Scientist: What stands out on this target is a histidine, one of a cluster of three on the face a binder would cover. The protein is a DinB-like domain-containing protein from Bacillaceae, and proteins of this family often use histidines to hold a metal ion. Here is the target: MERTLSQFKSVGGYIQGLTSEEPHDELYEPIAEGKWSIREIVGHMHMWDRYLLEKMVPQMEDEARLPVFPDHDSFNRDAINGLEGLSVEEITDLFVKTRTKLVKALDGVDPDIRFTIGEGKRRFSPESFVKMFVKHDKHHVLQMEKKFEDDRNRRVRK
And here is the starting minibinder, a small helical protein: SDEVYKAALDISDPKFEQAFFLILGFIAENLKIGPNVEPEDIIDDFLAYVLNYMKKKGLSDDEVDFKIILEMFIAVLKEVQAEEEANQ

This is the structural model for those sequences.
Amino acid sequence: MERTLSQFKSVGGYIQGLTSEEPHDELYEPIAEGKWSIREIVGHMHMWDRYLLEKMVPQMEDEARLPVFPDHDSFNRDAINGLEGLSVEEITDLFVKTRTKLVKALDGVDPDIRFTIGEGKRRFSPESFVKMFVKHDKHHVLQMEKKFEDDRNRRVRK
Amino acid sequence: SDEVYKAALDISDPKFEQAFFLILGFIAENLKIGPNVEPEDIIDDFLAYVLNYMKKKGLSDDEVDFKIILEMFIAVLKEVQAEEEANQ
């Protein structure tokens, strides 16, 4: 559990570092057709972290039944729309703060508890639950790394 | 492995999120997922889960990337099984 939470927490500072070295305009444009901007990706991750922190982790106790995940399509659309008026710097700061609080909350959970989600019957541990979101983070981090690598190569080639 | 996550870079963000959360939902609901269950043995159950979601949402076949969702399912499930085996 400790190694998993350390990995999960480290994403905040890593993303903050990645975005601080890039031109601001590129952070606001969709990274490709049908994809979010860097700003929107970070905001999306923040909004899911906030949901976990506020709605799911507080109910983690042995044999608990956690709330069902919201419908991802409507949740993600509302989350992206909710970023209006916020700068990438503000959103990245929110993500780092929320992830830090979320990791602290998870660290306070007994690692040996088991719980279910919604009407599901699979028993999660706190660690197996967090590892699903570690996988989700992995995709978005790869998106950002590829975007920034491609943009740097484009600027060098001119 | 990173290969499936890199392959997912070619699809839209709504389709990636759809795939990820359908896989998470199926994993949460299905007790058959254990260290001795091959992903290939439960793939029909997962497809039925996806088709039921599509009926509920009124989605057409082109609104789901079946190739990527199945590839992600197999990869994610193998990772989950390996993680559970390591915690025995």
């Amino acid at each position: 559990m400790e190694r998993t939470l350390s990995q999960f927490k480290s994403v905040g500072g890593y993303i903050q570092g990645l975005t601080s070295e890039e031109p601001h305009d590129e952070l606001y444009e969709p990274i490709a057709e049908g994809k979010w901007s860097i700003r929107e990706i970070v905001g999306h991750m923040h909004m899911w972290d906030r949901y976990l922190l506020e709605k799911m982790v507080p109910q983690m106790e042995d044999e608990a039944r956690l709330p069902v995940f919201p419908d991802h399509d409507s949740f993600n659309r509302d989350a992206i729309n909710g970023l209006e008026g916020l700068s990438v710097e503000e959103i990245t700061d929110l993500f780092v703060k929320t992830r830090t609080k979320l990791v602290k909350a998870l660290d306070g959970v007994d690692p040996d508890i088991r719980f279910t989600i919604g009407e599901g019957k699979r028993r999660f541990s706190p660690e197996s639950f967090v590892k699903m979101f570690v996988k989700h983070d992995k995709h978005h981090v790869l998106q950002m790394e590829k975007k920034f690598e491609d943009d740097r190569n484009r600027r060098v080639r001119k | 492995s990173d290969e499936v996550y890199k392959a997912a870079l070619d699809i839209s963000d709504p389709k990636f999120e759809q795939a990820f959360f359908l896989i998470l939902g199926f994993i949460a609901e299905n007790l058959k997922i254990g260290p001795n269950v091959e992903p290939e043995d439960i793939i029909d159950d997962f497809l039925a889960y996806v088709l039921n979601y599509m009926k509920k949402k009124g989605l057409s076949d082109d609104e789901v990337d079946f190739k990527i969702i199945l590839e992600m399912f197999i990869a994610v499930l193998k990772e989950v099984q390996a993680e559970e085996e390591a915690n025995q």

Colleague: The histidine is target H44, with H136 and H140 beside it. Binder E17, on helix 2, hydrogen-bonds to all three. Next to it, binder D13 meets target K35 and W36, while binder F20, F21 and L24 cover a greasy patch around target W48, M132 and F133. Helix 4 of the binder sets acids against target lysines. The structures and the binding effects alike are computed estimates, and only experiments could confirm them.

Scientist: The first variant changes helix 4: E to K at position 83 and N to L at position 87. E83 pairs with target K135 and lies against K131; N87 makes only slight contact with E127.

Colleague: Predicted binding is weaker, so the baseline stays. K83 now pairs with target E127 but sits close to K131, and L87 finds no steady partner. Probably the added positive charge suits this lysine-rich patch poorly, though the two substitutions aren't separated.

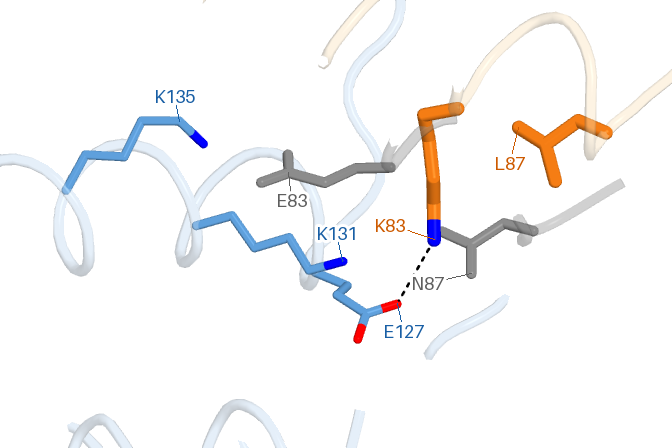
E83K and N87L near target E127, K131 and K135, with old side chains gray, new ones orange and target residues blue. These views use one predicted model apiece and draw its polar contacts as dashes; the text follows the consensus of the predictions, so the two can differ.

Scientist: Next, S to D at 12, K to N at 57 and E to W at 79. S12 touches target G34, K57 has a salt bridge with D71, and E79 lies along K135.

Colleague: This variant is predicted to destabilize the complex badly, and the baseline is kept. W79 covers target K131, M132 and K135, but N57 loses the salt bridge and D12 hardly contacts K35. The lost charge pairing is a plausible cause; which substitution costs most is unknown.

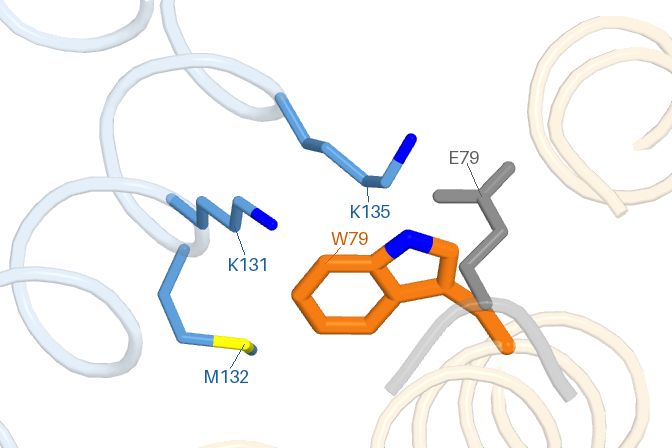
E79W beside target K131, M132 and K135.

Scientist: Now P to E at 14, where helix 2 begins, with N to S at 30 and L to D at 31 in the loop after it. P14 just reaches target G34, N30 just reaches R122, and L31 rests on K121.

Colleague: Predicted affinity rises, and all three substitutions enter the baseline. D31 still contacts target K121, now with a charge opposite to the lysine's, which may help. S30 changes little, and E14 lies near D73, a like charge that offers no obvious benefit. The gain belongs to the set.

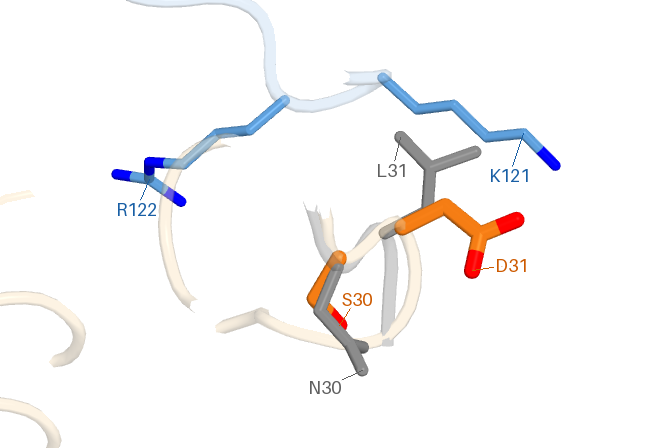
L31D and N30S near target K121 and R122.

Scientist: From that baseline, D to G at position 2 removes a salt bridge with target K138, and E to Q at 29, late in helix 2, alters a residue that lightly touches G120 and K121.

Colleague: Predicted binding is essentially unchanged, so the baseline stands. G2 has no steady contact, while the backbone at Q29 gains a hydrogen bond to the backbone of target K121. Perhaps the salt bridge at the binder's end matters little, or the two effects cancel.

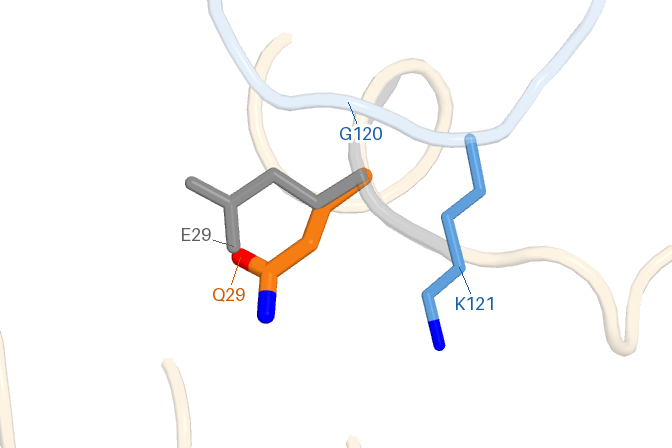
E29Q near target G120 and K121.

Scientist: What about D to E at 2, I to E at 27 and V to Q at 80? D2 pairs with target K138, I27 packs against R122 and M132, and V80 grazes R122, M132 and K135.

Colleague: Predicted affinity falls sharply, and none of the three is kept. E27 does gain a salt bridge with target R122, yet E2 loses its partner and Q80 keeps only a faint touch on R122. A charge beside nonpolar M132 may cost more than the new pairing returns, but the variant can't isolate that.

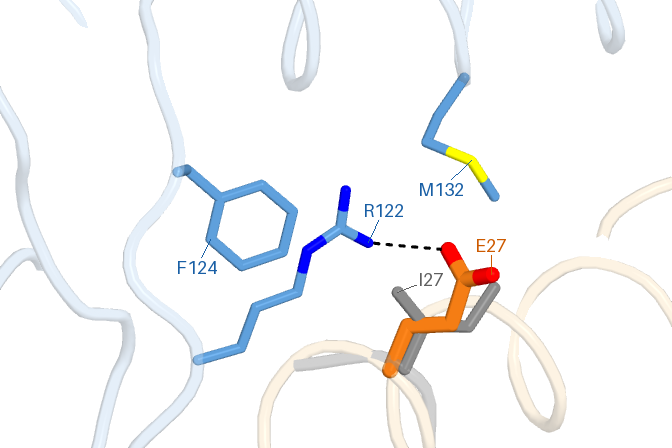
I27E near target R122, F124 and M132.

Scientist: This one reaches the histidines: E to D at 17, plus E to D at 29. E17 bonds to H44, H136 and H140 and packs on W36; E29 lightly touches G120 and K121.

Colleague: The shorter acids are predicted to diminish binding, and the baseline is unchanged. D17 still bonds to all three histidines and adds target N76, but its packing on W36 and the histidines is gone. Its smaller size may explain that loss. D29 gains the backbone bond to K121, so that bond evidently doesn't rescue the variant.

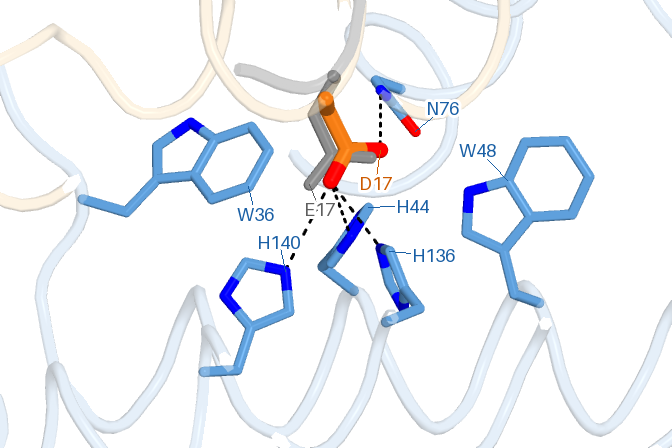
E17D among target W36, H44, W48, N76, H136 and H140.

Scientist: F to Y at 16, on helix 2, comes with E to K at 29. F16 packs on target H136, H139 and H140, and E29 is still at the edge of G120 and K121.

Colleague: Predicted binding is stronger, and both substitutions join the baseline. Y16 keeps only H139 as a steady contact, so the gain isn't a matter of more packing; its polar hydroxyl may suit this histidine-rich surface. K29 gains the backbone bond to K121, as Q and D did there, so the bond alone is a weak explanation. Credit stays shared.

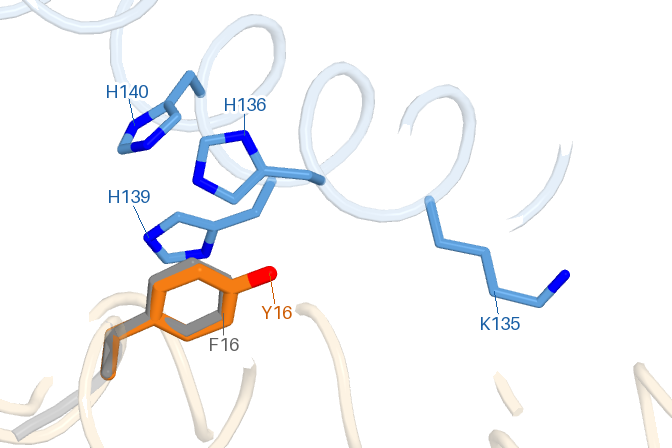
F16Y near target K135, H136, H139 and H140.

Scientist: Then E to D at 3, which has no steady contact, and D to S at 13. D13, early in helix 2, packs on target K35 and W36, and its side chain bonds to the W36 backbone and to Q143.

Colleague: The complex is predicted to be strongly destabilized, and the baseline holds. S13 keeps W36 packing and the Q143 bond but loses K35 and the bond to the W36 backbone. Serine has no negative charge to offer near K35, a likely part of the loss. D3 still touches nothing.

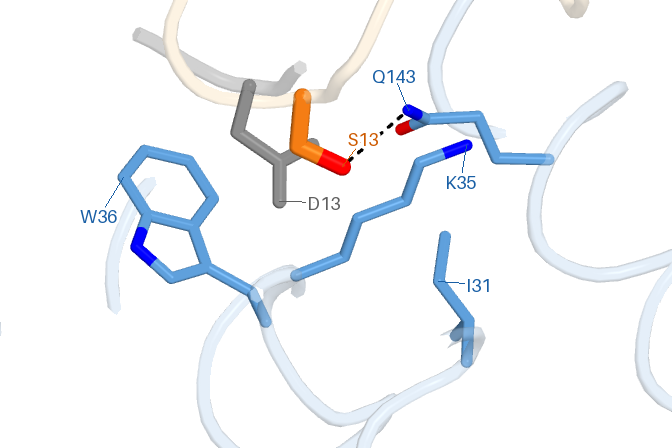
D13S near target I31, K35, W36 and Q143.

Scientist: The same D to S at 13 returns with Q to E at 18, a helix 2 residue that just brushes target H72.

Colleague: Predicted affinity falls, and the baseline remains. S13 holds on to W36, including its backbone, but loses K35 and Q143; E18 packs on H72. The missing charge near K35 again fits, and the extra H72 contact doesn't make up the difference.

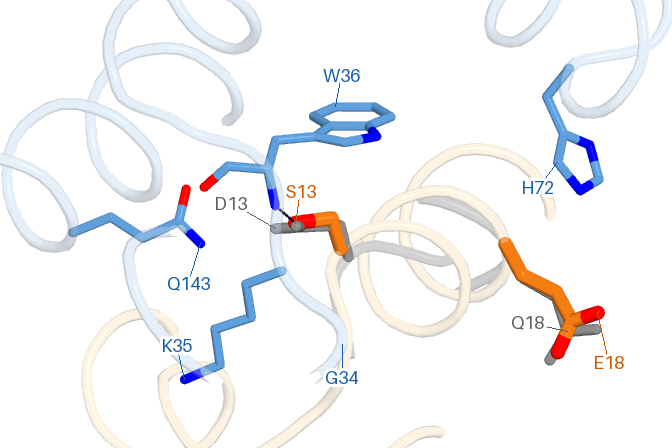
D13S and Q18E near target G34, K35, W36, H72 and Q143.

Scientist: V to M at 37, in a loop, and I to E at 68, on helix 4: neither old residue has a steady target contact.

Colleague: Nothing much moves: predicted binding stays level, and the baseline is retained. The new side chains don't reach the target either, which probably explains the result.

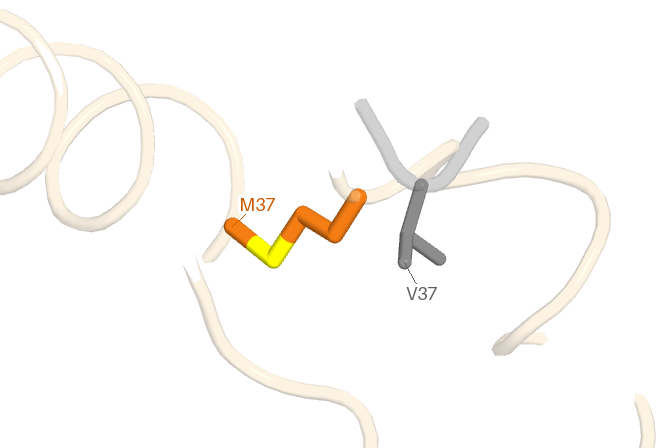
V37M, with no target residue close enough to be drawn.

Scientist: D to S at 13 and Q to E at 18 now appear with F to I at 21. D13 and Q18 have the contacts described before; F21 packs on target W48, H72 and F133.

Colleague: This variant is predicted to diminish binding, leaving the baseline in place. S13 keeps K35 and W36 but loses Q143, E18 packs on H72 close to D73, and I21 loses F133. Isoleucine lacks the aromatic ring that phenylalanine offers this patch, a possible cost on top of the change at 13.

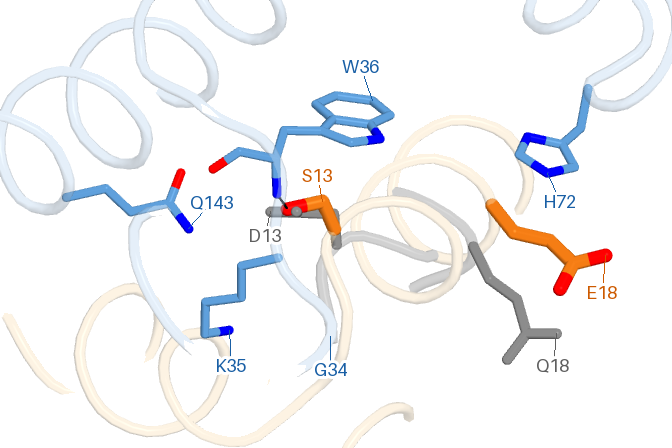
D13S and Q18E near target G34, K35, W36, H72 and Q143.

Scientist: F to I at 21 also comes with V to K at 80, on helix 4, where the valine lightly touches target R122 and M132.

Colleague: Predicted binding is much weaker, and the baseline is untouched. I21 again keeps W48 and H72 without F133, and K80 sits close to R122. The lost ring and the like charges could both contribute, and nothing here separates them.

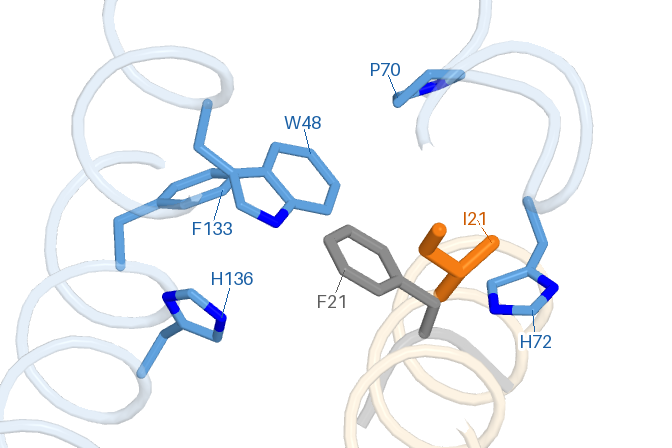
F21I near target W48, P70, H72, F133 and H136.

Scientist: E to D at 3, with no contact to lose, is paired with E to K at 79, where the glutamate lies along target K135.

Colleague: Predicted affinity drops, so the glutamates stay in the baseline. K79 still packs on K135 but is also close to K138. Repulsion between positive charges is the likeliest reason, since D3 touches nothing, though K79 isn't tested alone.

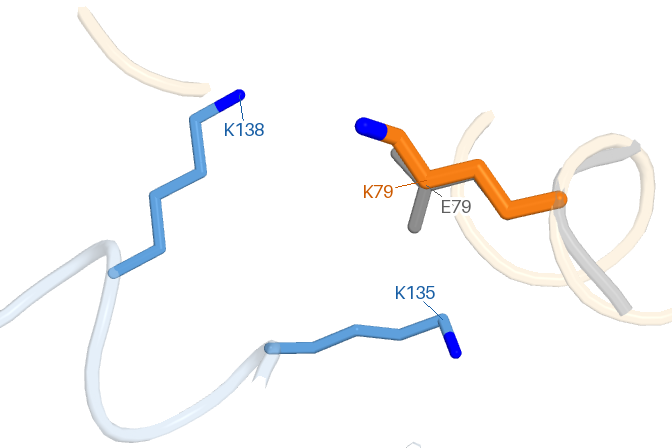
E79K near target K135 and K138.

Scientist: D to S at 13, K to E at 67 and E to D at 84 come together. D13 has its usual contacts, K67 has none, and E84 forms a salt bridge with target R122.

Colleague: A large loss is predicted, and the baseline carries on. S13 keeps only W36, E67 reaches nothing, and D84 no longer reaches R122. Aspartate's shorter side chain may explain the broken pairing, which adds to the lost charge at 13.

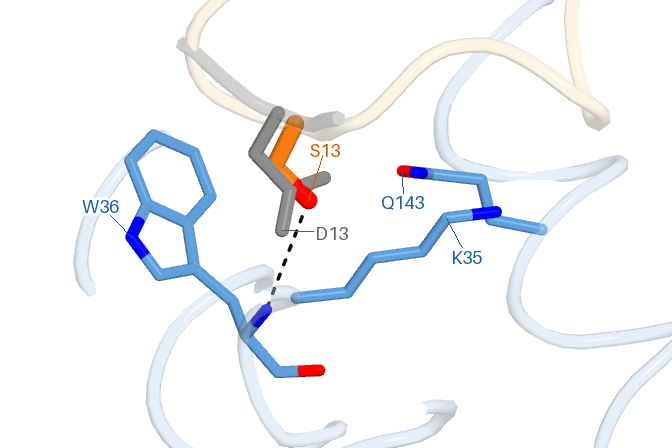
D13S near target K35, W36 and Q143.

Scientist: And D to S at 13 with only F to I at 21? The old residues hold K35, W36 and Q143 on one side, and W48, H72 and F133 on the other.

Colleague: Together they are predicted to destabilize the complex severely; the baseline survives. S13 is left with W36, and I21 with W48 and H72. Losing a charge and an aromatic ring is a reasonable account.

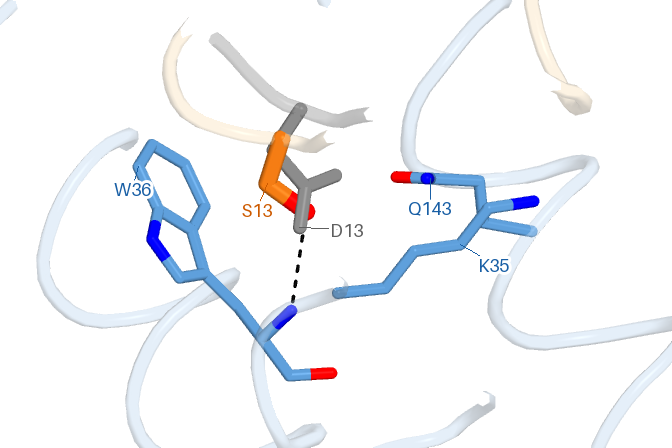
D13S near target K35, W36 and Q143.

Scientist: The next variant adds Y to F at 16 to that pair. Y16 packs on target H139; D13 and F21 are as before.

Colleague: The predicted loss is again large, and the baseline keeps its tyrosine. F16 regains packing on H136 and H140 as well as H139, while S13 and I21 show the same losses. More ring contact on the histidines evidently doesn't compensate.

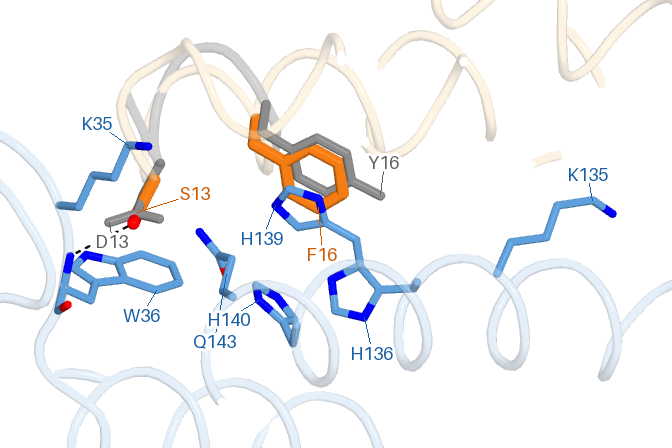
D13S and Y16F near target K35, W36, K135, H136, H139, H140 and Q143.

Scientist: Last on my list, D to S at 13 and F to I at 21 with V to M at 37, the loop position that touches nothing.

Colleague: Predicted binding is weaker, though less drastically than for the pair without M37, and the baseline stands. S13 and I21 lose K35, Q143 and F133 as before. M37 still has no contact, so the contacts don't explain the milder result.

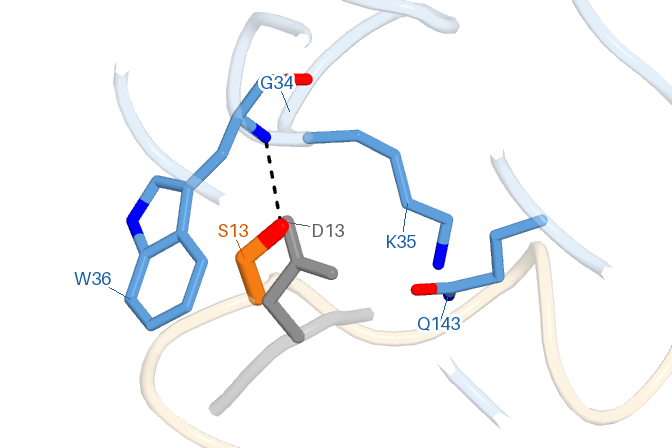
D13S near target G34, K35, W36 and Q143.

Scientist: So which design ends up best?

Colleague: The baseline with P14E, F16Y, E29K, N30S and L31D, whose predicted binding is far stronger than the start's. Its sequence is: SDEVYKAALDISDEKYEQAFFLILGFIAKSDKIGPNVEPEDIIDDFLAYVLNYMKKKGLSDDEVDFKIILEMFIAVLKEVQAEEEANQ

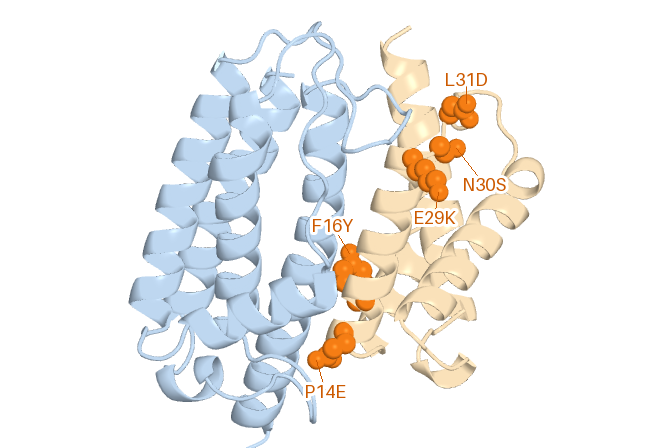
The whole final complex, target pale blue and binder pale orange, with side chains that differ from the start as orange spheres.

Scientist: What does this target want from a binder?

Colleague: The predictions favor a glutamate at 17, long enough to bond with the target histidines and still pack around them, and an aspartate at 13 beside K35 and W36. Every variant with serine at 13 is predicted to be worse, though always in company. They also favor phenylalanine at 21 against W48, H72 and F133, with F20, L24 and I27 completing the greasy patch; isoleucine at 21 and a charge at 27 appear only in losing variants. Tyrosine at 16 and aspartate at 31 belong to winning sets, so their own shares remain uncertain.

Around the target's lysines and R122, the predictions favor acids at 79, 83 and 84, and lysine at 57 opposite D71. Avoid adding positive charge at 79, 80 or 83, or shortening E84, bearing in mind that none of these is tested alone. The salt bridge from D2 looks less essential, and positions that never reach the target, such as 37 and 68, seem to offer little either way.